# Fitting an antibody to an MBL fold metallo-hydrolase

How does a binder grip a surface where acidic side chains lie beside greasy ones? Covering hydrocarbon is favorable, but stripping water from a carboxylate is costly. That is the problem posed by this site on an MBL fold metallo-hydrolase from Enterobacteriaceae.

The target sequence is: MTKATFTGCQFINNGIGIVASGDVQLEAHDTLFQGNGKAVLIDSGIPEELAPLFKEGVDINKVRQLIEETRHTPEPQPEKIAQKLWKSGLSSWIANGANTVTVATAIIEFVKFLAR

The starting antibody Fv is: VH: QVQLQQSGPRLVRPSQTLSLTCAISGDSINTMFQDWSWIRQSPSRGLEWLGRTLYLSSWFNDYAVSVKSRITVNPDTSRNQFTLQLNSVTPEDTALYYCARRDLGRLGGAFDYWGQGTLVTVSS VL: QSALTQPASVSGSPGQSITISCTGTSSNIGYTNRVSWYQQHPDKAPKVLLYDVSKRPSGVSSRFSGSKSGNTASLTISGLQAEDQADYHCSSYAKGRQIVFGGGTKLTVL

Computed backbone of the complex, before any changes:
């Protein structure tokens, strides 16, 4: 459990003011949120839709970054996403019964699923 | 319209395996980001999720911690159905058993379609 | 023992408001906004009433509302009606790819 406390801070004109990921307890005291698209996003883990693809303890931020990169990639290719899994070190955290192509395919389909 | 039709025996003896089948119409079991679950209901414990099968380019299963050592959920794509096997049953496994679907992108992943229910009694 | 604690029963008169609590832990209710409520009439399967803490599916009355604070979710029914007499169940996604339910609450409309 990680605890994060913001006291007397200002989050102004951000897309998202605070992003907290994983097992985090968040407190904000005397803190200004102004002009943000979202003041606070608490992200408790990997999207439930993709969670079975990864072992416990996988770097949540790396997974979410790969999803975001894929979302911004026109016509993403499974082999290129699989290469990103390897280069980022995520490939060693893939669950038994899956491989980088399985995971890459699922991430691409998840991005399409979100766009629906 | 999605429909879930359950079948299986209603009386099972202690120590035997409880087996139930859920046949799906109006949807395909191998649709990504949908899961297919077994849930049971008893007066003493209410609703209890037992486990699921899920297709993510490969098949994955998740089981409730309380039954993980005794449960298997299997998809059958050729028959568009899935099964529950619960081994070594005791009278505490007596319950009304449901199969149910979640679409992870709809209704916050709530169970939107349910089978008709099967009351299974575990007794000598 | 249910993973989520609900009162066994609640009652109210037509037109009143009632609230049903659902208390879990930081591993379920406190972990996710994938918290849902189901209404179940006798001899029927449960039906989705609320999802994502407070959202209503199409066709569900605005008399039903939901909230969450810390490890506790709440369902509020305003303008209580006779047809609201049913069992109510809360549910949450949980750490370890688990799904948990409350023990259920029988609502009686007097």
């Amino acid at each position: 459990m990680t605890k994060a406390t913001f006291t007397g801070c200002q989050f102004i004109n951000n897309g998202i003011g605070i992003v907290a990921s994983g097992d985090v307890q968040l407190e904000a005291h005397d803190t200004l949120f102004q002009g943000n698209g979202k003041a606070v996003l608490i992200d408790s883990g990997i999207p439930e839709e993709l969670a079975p693809l990864f072992k416990e303890g996988v770097d949540i931020n790396k997974v979410r970054q790969l999803i975001e990169e894929t979302r911004h990639t026109p016509e993403p290719q499974p082999e290129k996403i699989a290469q990103k899994l390897w280069k980022s070190g995520l490939s060693s955290w893939i669950a038994n019964g899956a491989n980088t192509v399985t995971v890459a395919t699922a991430i691409i389909e998840f991005v399409k699923f979100l766009a629906r | 319209q999605v429909q879930l039709q359950q079948s299986g025996p209603r009386l099972v003896r202690p120590s035997q395996t409880l087996s139930l089948t859920c046949a799906i119409s109006g949807d395909s079991i191998n649709t990504m980001f949908q899961d297919w679950s077994w849930i049971r209901q008893s007066p003493s414990r209410g609703l209890e999720w037992l486990g699921r099968t899920l297709y993510l380019s490969s098949w994955f299963n998740d089981y409730a911690v309380s039954v993980k050592s005794r449960i298997t959920v299997n998809p059958d794509t050729s028959r568009n159905q899935f099964t529950l096997q619960l081994n070594s049953v005791t009278p505490e496994d007596t319950a009304l058993y449901y199969c149910a679907r979640r679409d992870l992108g709809r209704l916050g992943g709530a169970f939107d379609y349910w089978g008709q229910g099967t009351l299974v009694t575990v007794s000598s | 023992q249910s993973a989520l604690t609900q009162p066994a029963s609640v009652s109210g008169s037509p037109g009143q408001s009632i609230t049903i609590s659902c208390t879990g832990t930081s591993s379920n209710i406190g972990y996710t906004n994938r918290v849902s409520w189901y209404q179940q009439h006798p001899d029927k399967a449960p039906k989705v009433l609320l999802y994502d803490v407070s959202k209503r599916p199409s066709g569900v009355s605005s008399r039903f509302s939901g909230s969450k604070s810390g490890n506790t979710a709440s369902l509020t029914i305003s303008g209580l009606q006779a047809e609201d007499q049913a069992d109510y169940h809360c549910s949450s996604y949980a750490k370890g790819r688990q799904i948990v339910f409350g023990g259920g609450t029988k609502l009686t409309v007097l």

Every structure and outcome here is a computed prediction, with nothing measured at the bench. Numbering is sequential along each chain. Binder residues are marked VH or VL, and unmarked residues are the target's. Each mutant is built on, and compared with, the running best.

## The contacts around P52 and E48

VH L56 rests against the target's helical P52 and L53. To start simply, what does VH L56F do to affinity?

Predicted affinity falls sharply. The phenylalanine keeps both partners and reaches E49, but VH F60 loses touch with P52. The larger ring may be crowding its neighbor.

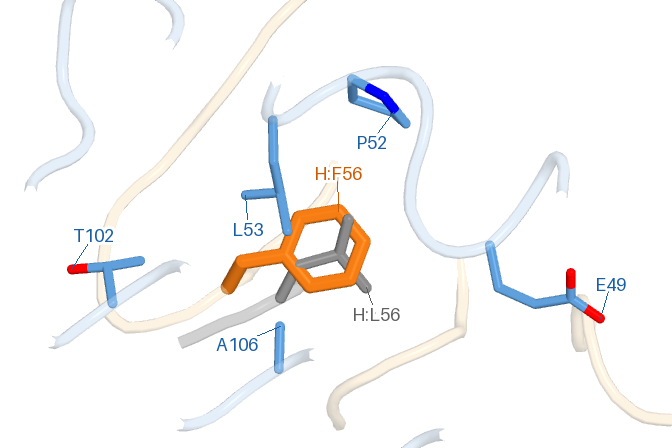
VH L56F is shown near E49, P52 and L53, with the old side chain gray, the new one orange and target residues blue. Dashes in these pictures mark polar contacts in a single prediction; the text follows the consensus of the predictions, so the two can differ.

VH F60 covers P52, L53 and A98, while VH R102 forms a salt bridge with E48. Say we engineer in VH F60Y/R102Q: gain, loss, or no real change?

A large predicted loss. Tyrosine keeps the same partners, but glutamine makes no lasting contact. VL R34 also loses its bridge to E48, and VH S58 its hydrogen bond to the G97 backbone. Lost charge pairing is a plausible cause, though the substitutions are not tested separately.

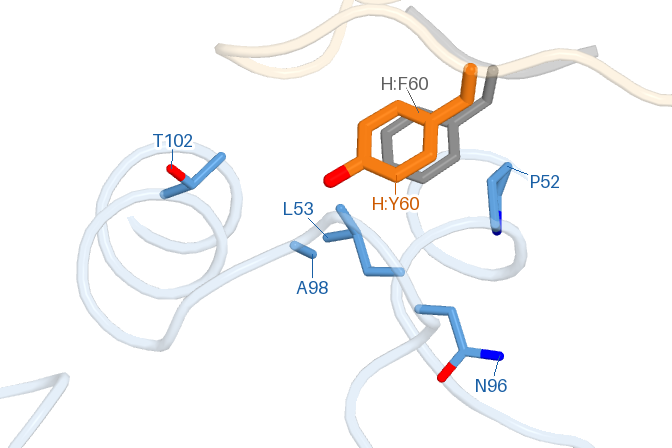
VH F60Y is shown with P52, L53 and A98.

Does VH R102D, which reverses the charge of that same partner of E48, reduce affinity?

Yes, in the model it does. The aspartate finds no stable partner, the bridge from VL R34 to E48 breaks again, and the VL Y31 backbone loses its hydrogen bond to S44. Both replacements of this arginine suggest that E48 favors a positive neighbor.

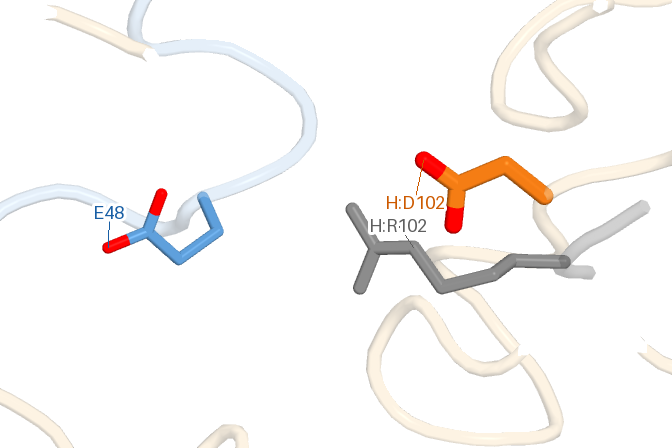
VH R102D is shown with E48.

## The patch around F110 and F113

VH F33 nestles among E49, L50, E109, F110 and F113. Does VH F33I tighten or loosen the modelled complex?

It loosens it greatly. Isoleucine retains E49, F110 and F113 but gives up L50 and E109, and VH R106 now lies near the like-charged R116. A short, branched chain probably cannot span what the ring covers.

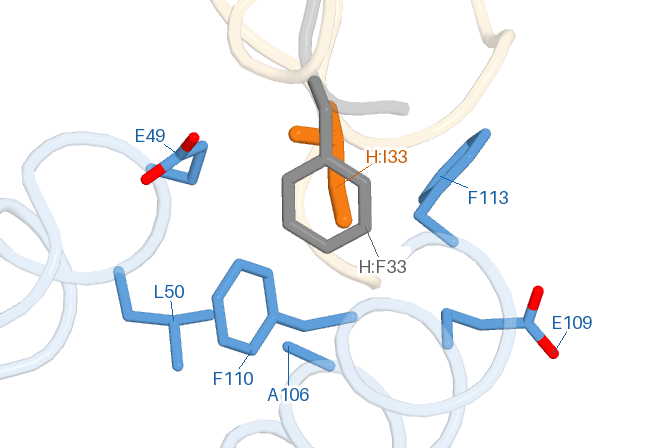
VH F33I is shown among E49, L50, E109, F110 and F113.

Leucine branches farther from the backbone. Does VH F33L, replacing the same ring in the same patch, leave affinity intact?

No, predicted affinity drops steeply. Leucine holds on to F113 alone. Hydrophobicity is apparently not enough here, and the ring's size and flat face seem to matter.

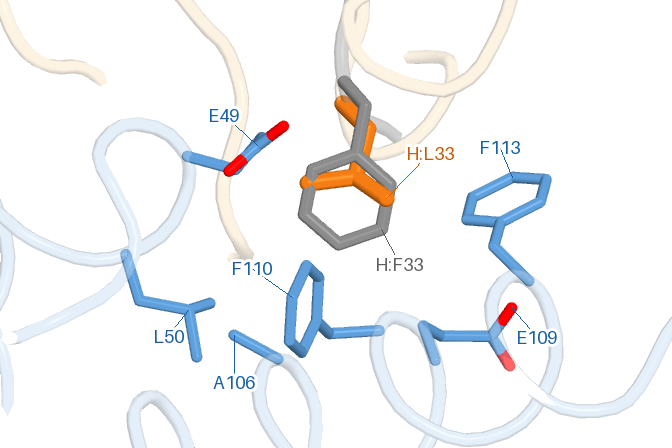
VH F33L is shown among E49, L50, E109, F110 and F113.

## CDR-H2 and the CDR1 loops

VH F60 lies over P52, L53 and A98, while VL Y31 leans on S44 and hydrogen-bonds to it through the binder's backbone. What does VH F60M/VL Y31S do to affinity?

It lowers the computed affinity. Methionine keeps P52 and L53 but misses A98, and serine only grazes S44. Giving up either ring's broad surface could be responsible.

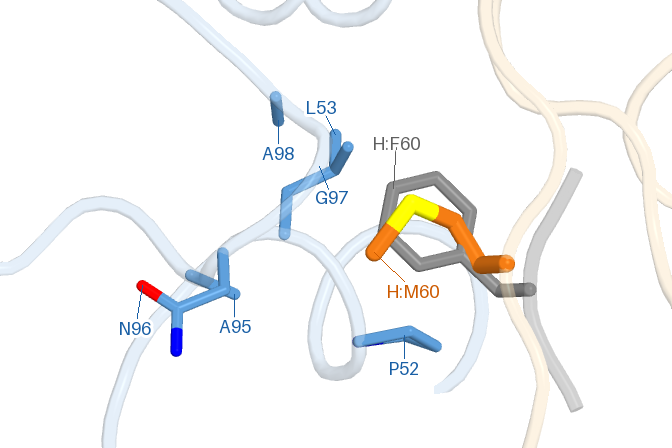
VH F60M is shown with P52, L53 and A98.

VH L56 sits on P52 and L53, and VH S57 just brushes T102, T105 and A106. Suppose we make VH L56I/S57L: does binding gain, lose, or stay put?

It is predicted to gain, and this mutant becomes the running best. Isoleucine keeps P52 and L53, while the new leucine settles against T102, T105 and A106. VH R52 and VH L104 both pick up E48, the arginine through a salt bridge, although the hydrogen bonds to G97 and S44 go and VL R34 fits less closely against E48. Leucine plausibly suits the methyl groups on this helix face, but neither substitution can take sole credit.

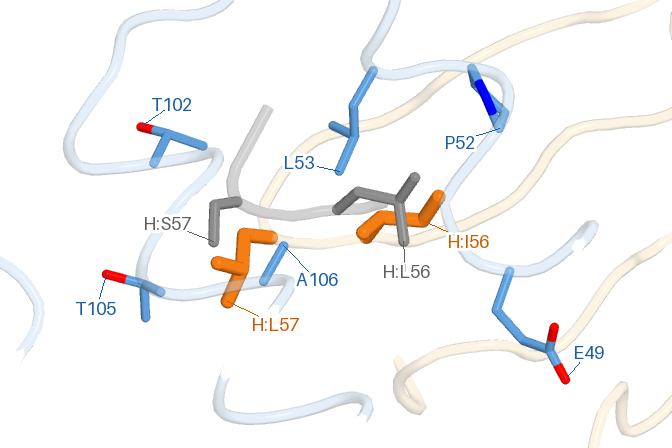
VH L56I/S57L is shown with P52, L53, T102, T105 and A106.

VH M32 lies against E109, and VH S58 now has no consistent partner. Does VH M32I/S58V reduce affinity?

No, predicted affinity rises, and both substitutions carry forward. Isoleucine stays on E109, and valine lightly touches G97 and T102. VH F33 recovers contact with L50, while VH L57 slips off T102, VL Y31 off G45 and VL R97 off A51. These mixed changes do not clearly explain the gain.

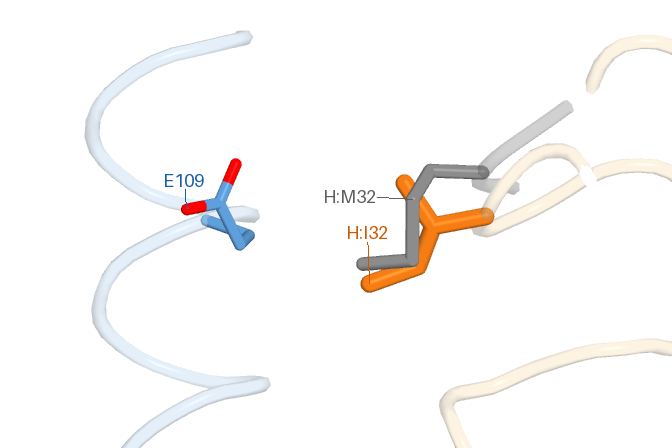
VH M32I is shown beside E109.

VH V58 skims G97 and T102, and VL Y31 rests on S44, its backbone hydrogen bond present again. In the model, does VH V58R/VL Y31H tighten or loosen the complex?

It loosens it. Arginine lies along G97 and A98, but histidine scarcely reaches S44. The weakened S44 contact echoes the earlier serine mutant, although both mutants carry a second substitution that could bear the blame.

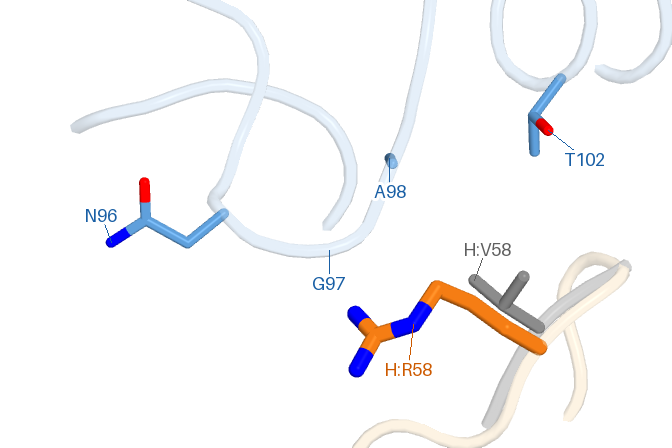
VH V58R is shown with G97, A98 and T102.

## The loops facing E49 and F113

VH G105, in CDR-H3, makes only glancing contact with E49 and F113. Does VH G105P leave affinity where it is?

No, predicted affinity increases, and the proline joins the running best. Its ring presses against E49 and F113, and VH L57 regains T102. Proline probably supplies a compact nonpolar surface while stiffening the loop.

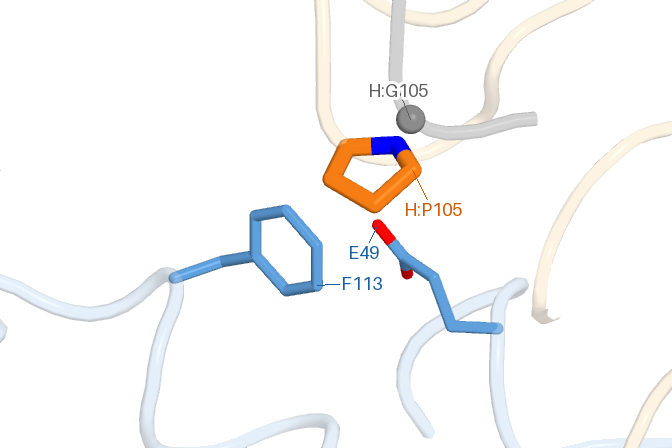
VH G105P is shown with E49 and F113.

With that proline seated on E49 and F113, what does VH P105L do to affinity?

It reduces it, by the model's estimate. Leucine keeps both partners and even adds F110, so coverage alone cannot explain the result. Proline's advantage over both glycine and leucine may lie in restraining the backbone.

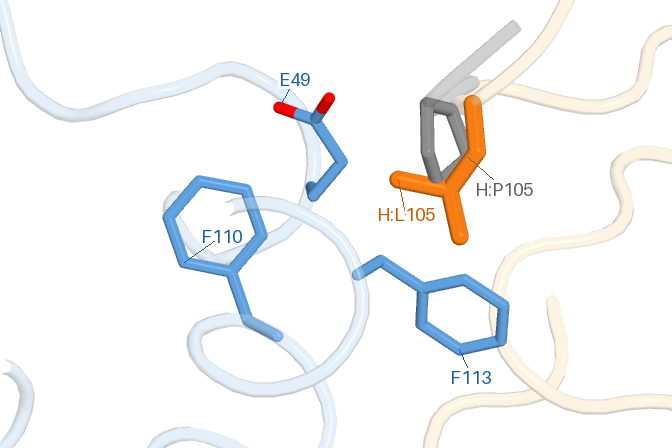
VH P105L is shown with E49, F110 and F113.

VH I32 touches E109, and VH F33 spans E49, L50, E109, F110 and F113. Say we introduce VH I32L/F33E: gain, loss, or no real change?

A heavy loss in predicted binding. Leucine still meets E109, but glutamate retains only E49. Putting a negative charge among acidic and nonpolar groups is the likely problem. That fits the other losses of this ring, although the leucine may contribute.

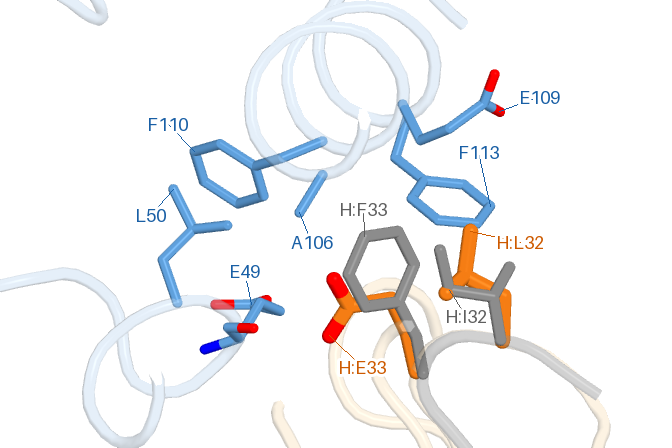
VH I32L/F33E is shown among E49, L50, E109, F110 and F113.

## The stretch from I42 to L53

VL N33 sits at the rim, just within reach of I42. Does VL N33W reduce affinity?

No, predicted affinity stays about the same, and the running best keeps its asparagine. Tryptophan merely brushes L41 and I42, so it probably buries too little surface to matter.

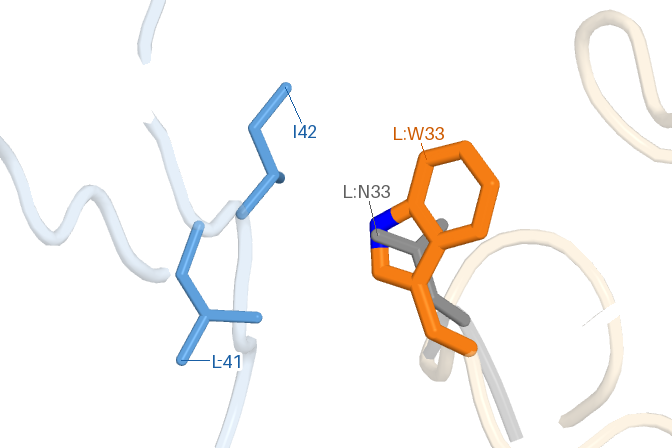
VL N33W is shown beside L41 and I42.

VH R52 forms a salt bridge with E48, and VH I56 rests on P52 and L53. Does VH R52S/I56H tighten or loosen the computed complex?

It loosens it greatly. Serine has no lasting contact with the target. Histidine meets E49 and P52 and hydrogen-bonds to the E49 backbone, but leaves L53. The new bond seemingly cannot repay the lost bridge and nonpolar contact, whose separate costs are unknown.

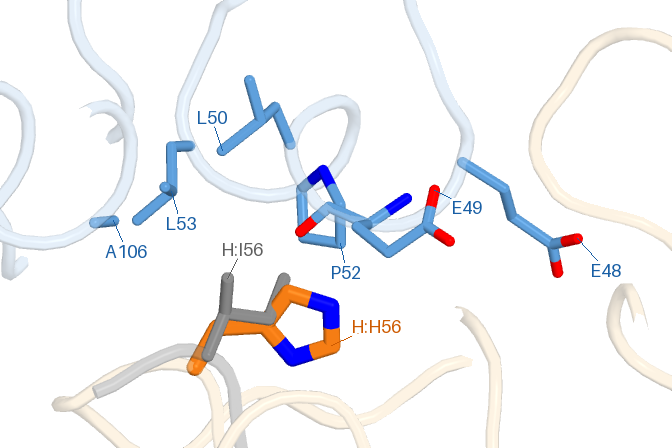
VH I56H is shown with E48, E49, P52 and L53.

## The whole interface

The overall best design carries VH M32I/L56I/S57L/S58V/G105P with VL unchanged. It is predicted to bind far better than the start, and its interface is modelled with confidence.

Its sequence is: VH: QVQLQQSGPRLVRPSQTLSLTCAISGDSINTIFQDWSWIRQSPSRGLEWLGRTLYILVWFNDYAVSVKSRITVNPDTSRNQFTLQLNSVTPEDTALYYCARRDLPRLGGAFDYWGQGTLVTVSS VL: QSALTQPASVSGSPGQSITISCTGTSSNIGYTNRVSWYQQHPDKAPKVLLYDVSKRPSGVSSRFSGSKSGNTASLTISGLQAEDQADYHCSSYAKGRQIVFGGGTKLTVL

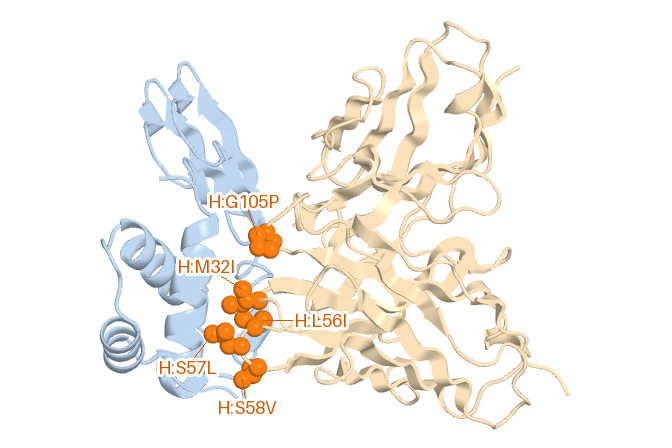
The final complex is shown with the target pale blue, the binder pale orange and the side chains that differ from the start as orange spheres.

So what does this target want from a binder? The predictions favor phenylalanine at VH 33, spanning the patch around F110 and F113, and positive charge around E48, supplied by VH R52, VH R102 and VL R34. They favor an aliphatic side chain at VH 56 beside VH F60 to cover P52 and L53, and proline at VH 105 against E49 and F113. Leucine at VH 57, isoleucine at VH 32, valine at VH 58 and tyrosine at VL 31 also belong to the preferred design, though their support, like that for VH F60, comes only from paired substitutions.

The predictions argue against smaller or acidic side chains at VH 33, aromatic rings at VH 56, leucine in place of the VH 105 proline, and removing the arginines that face E48.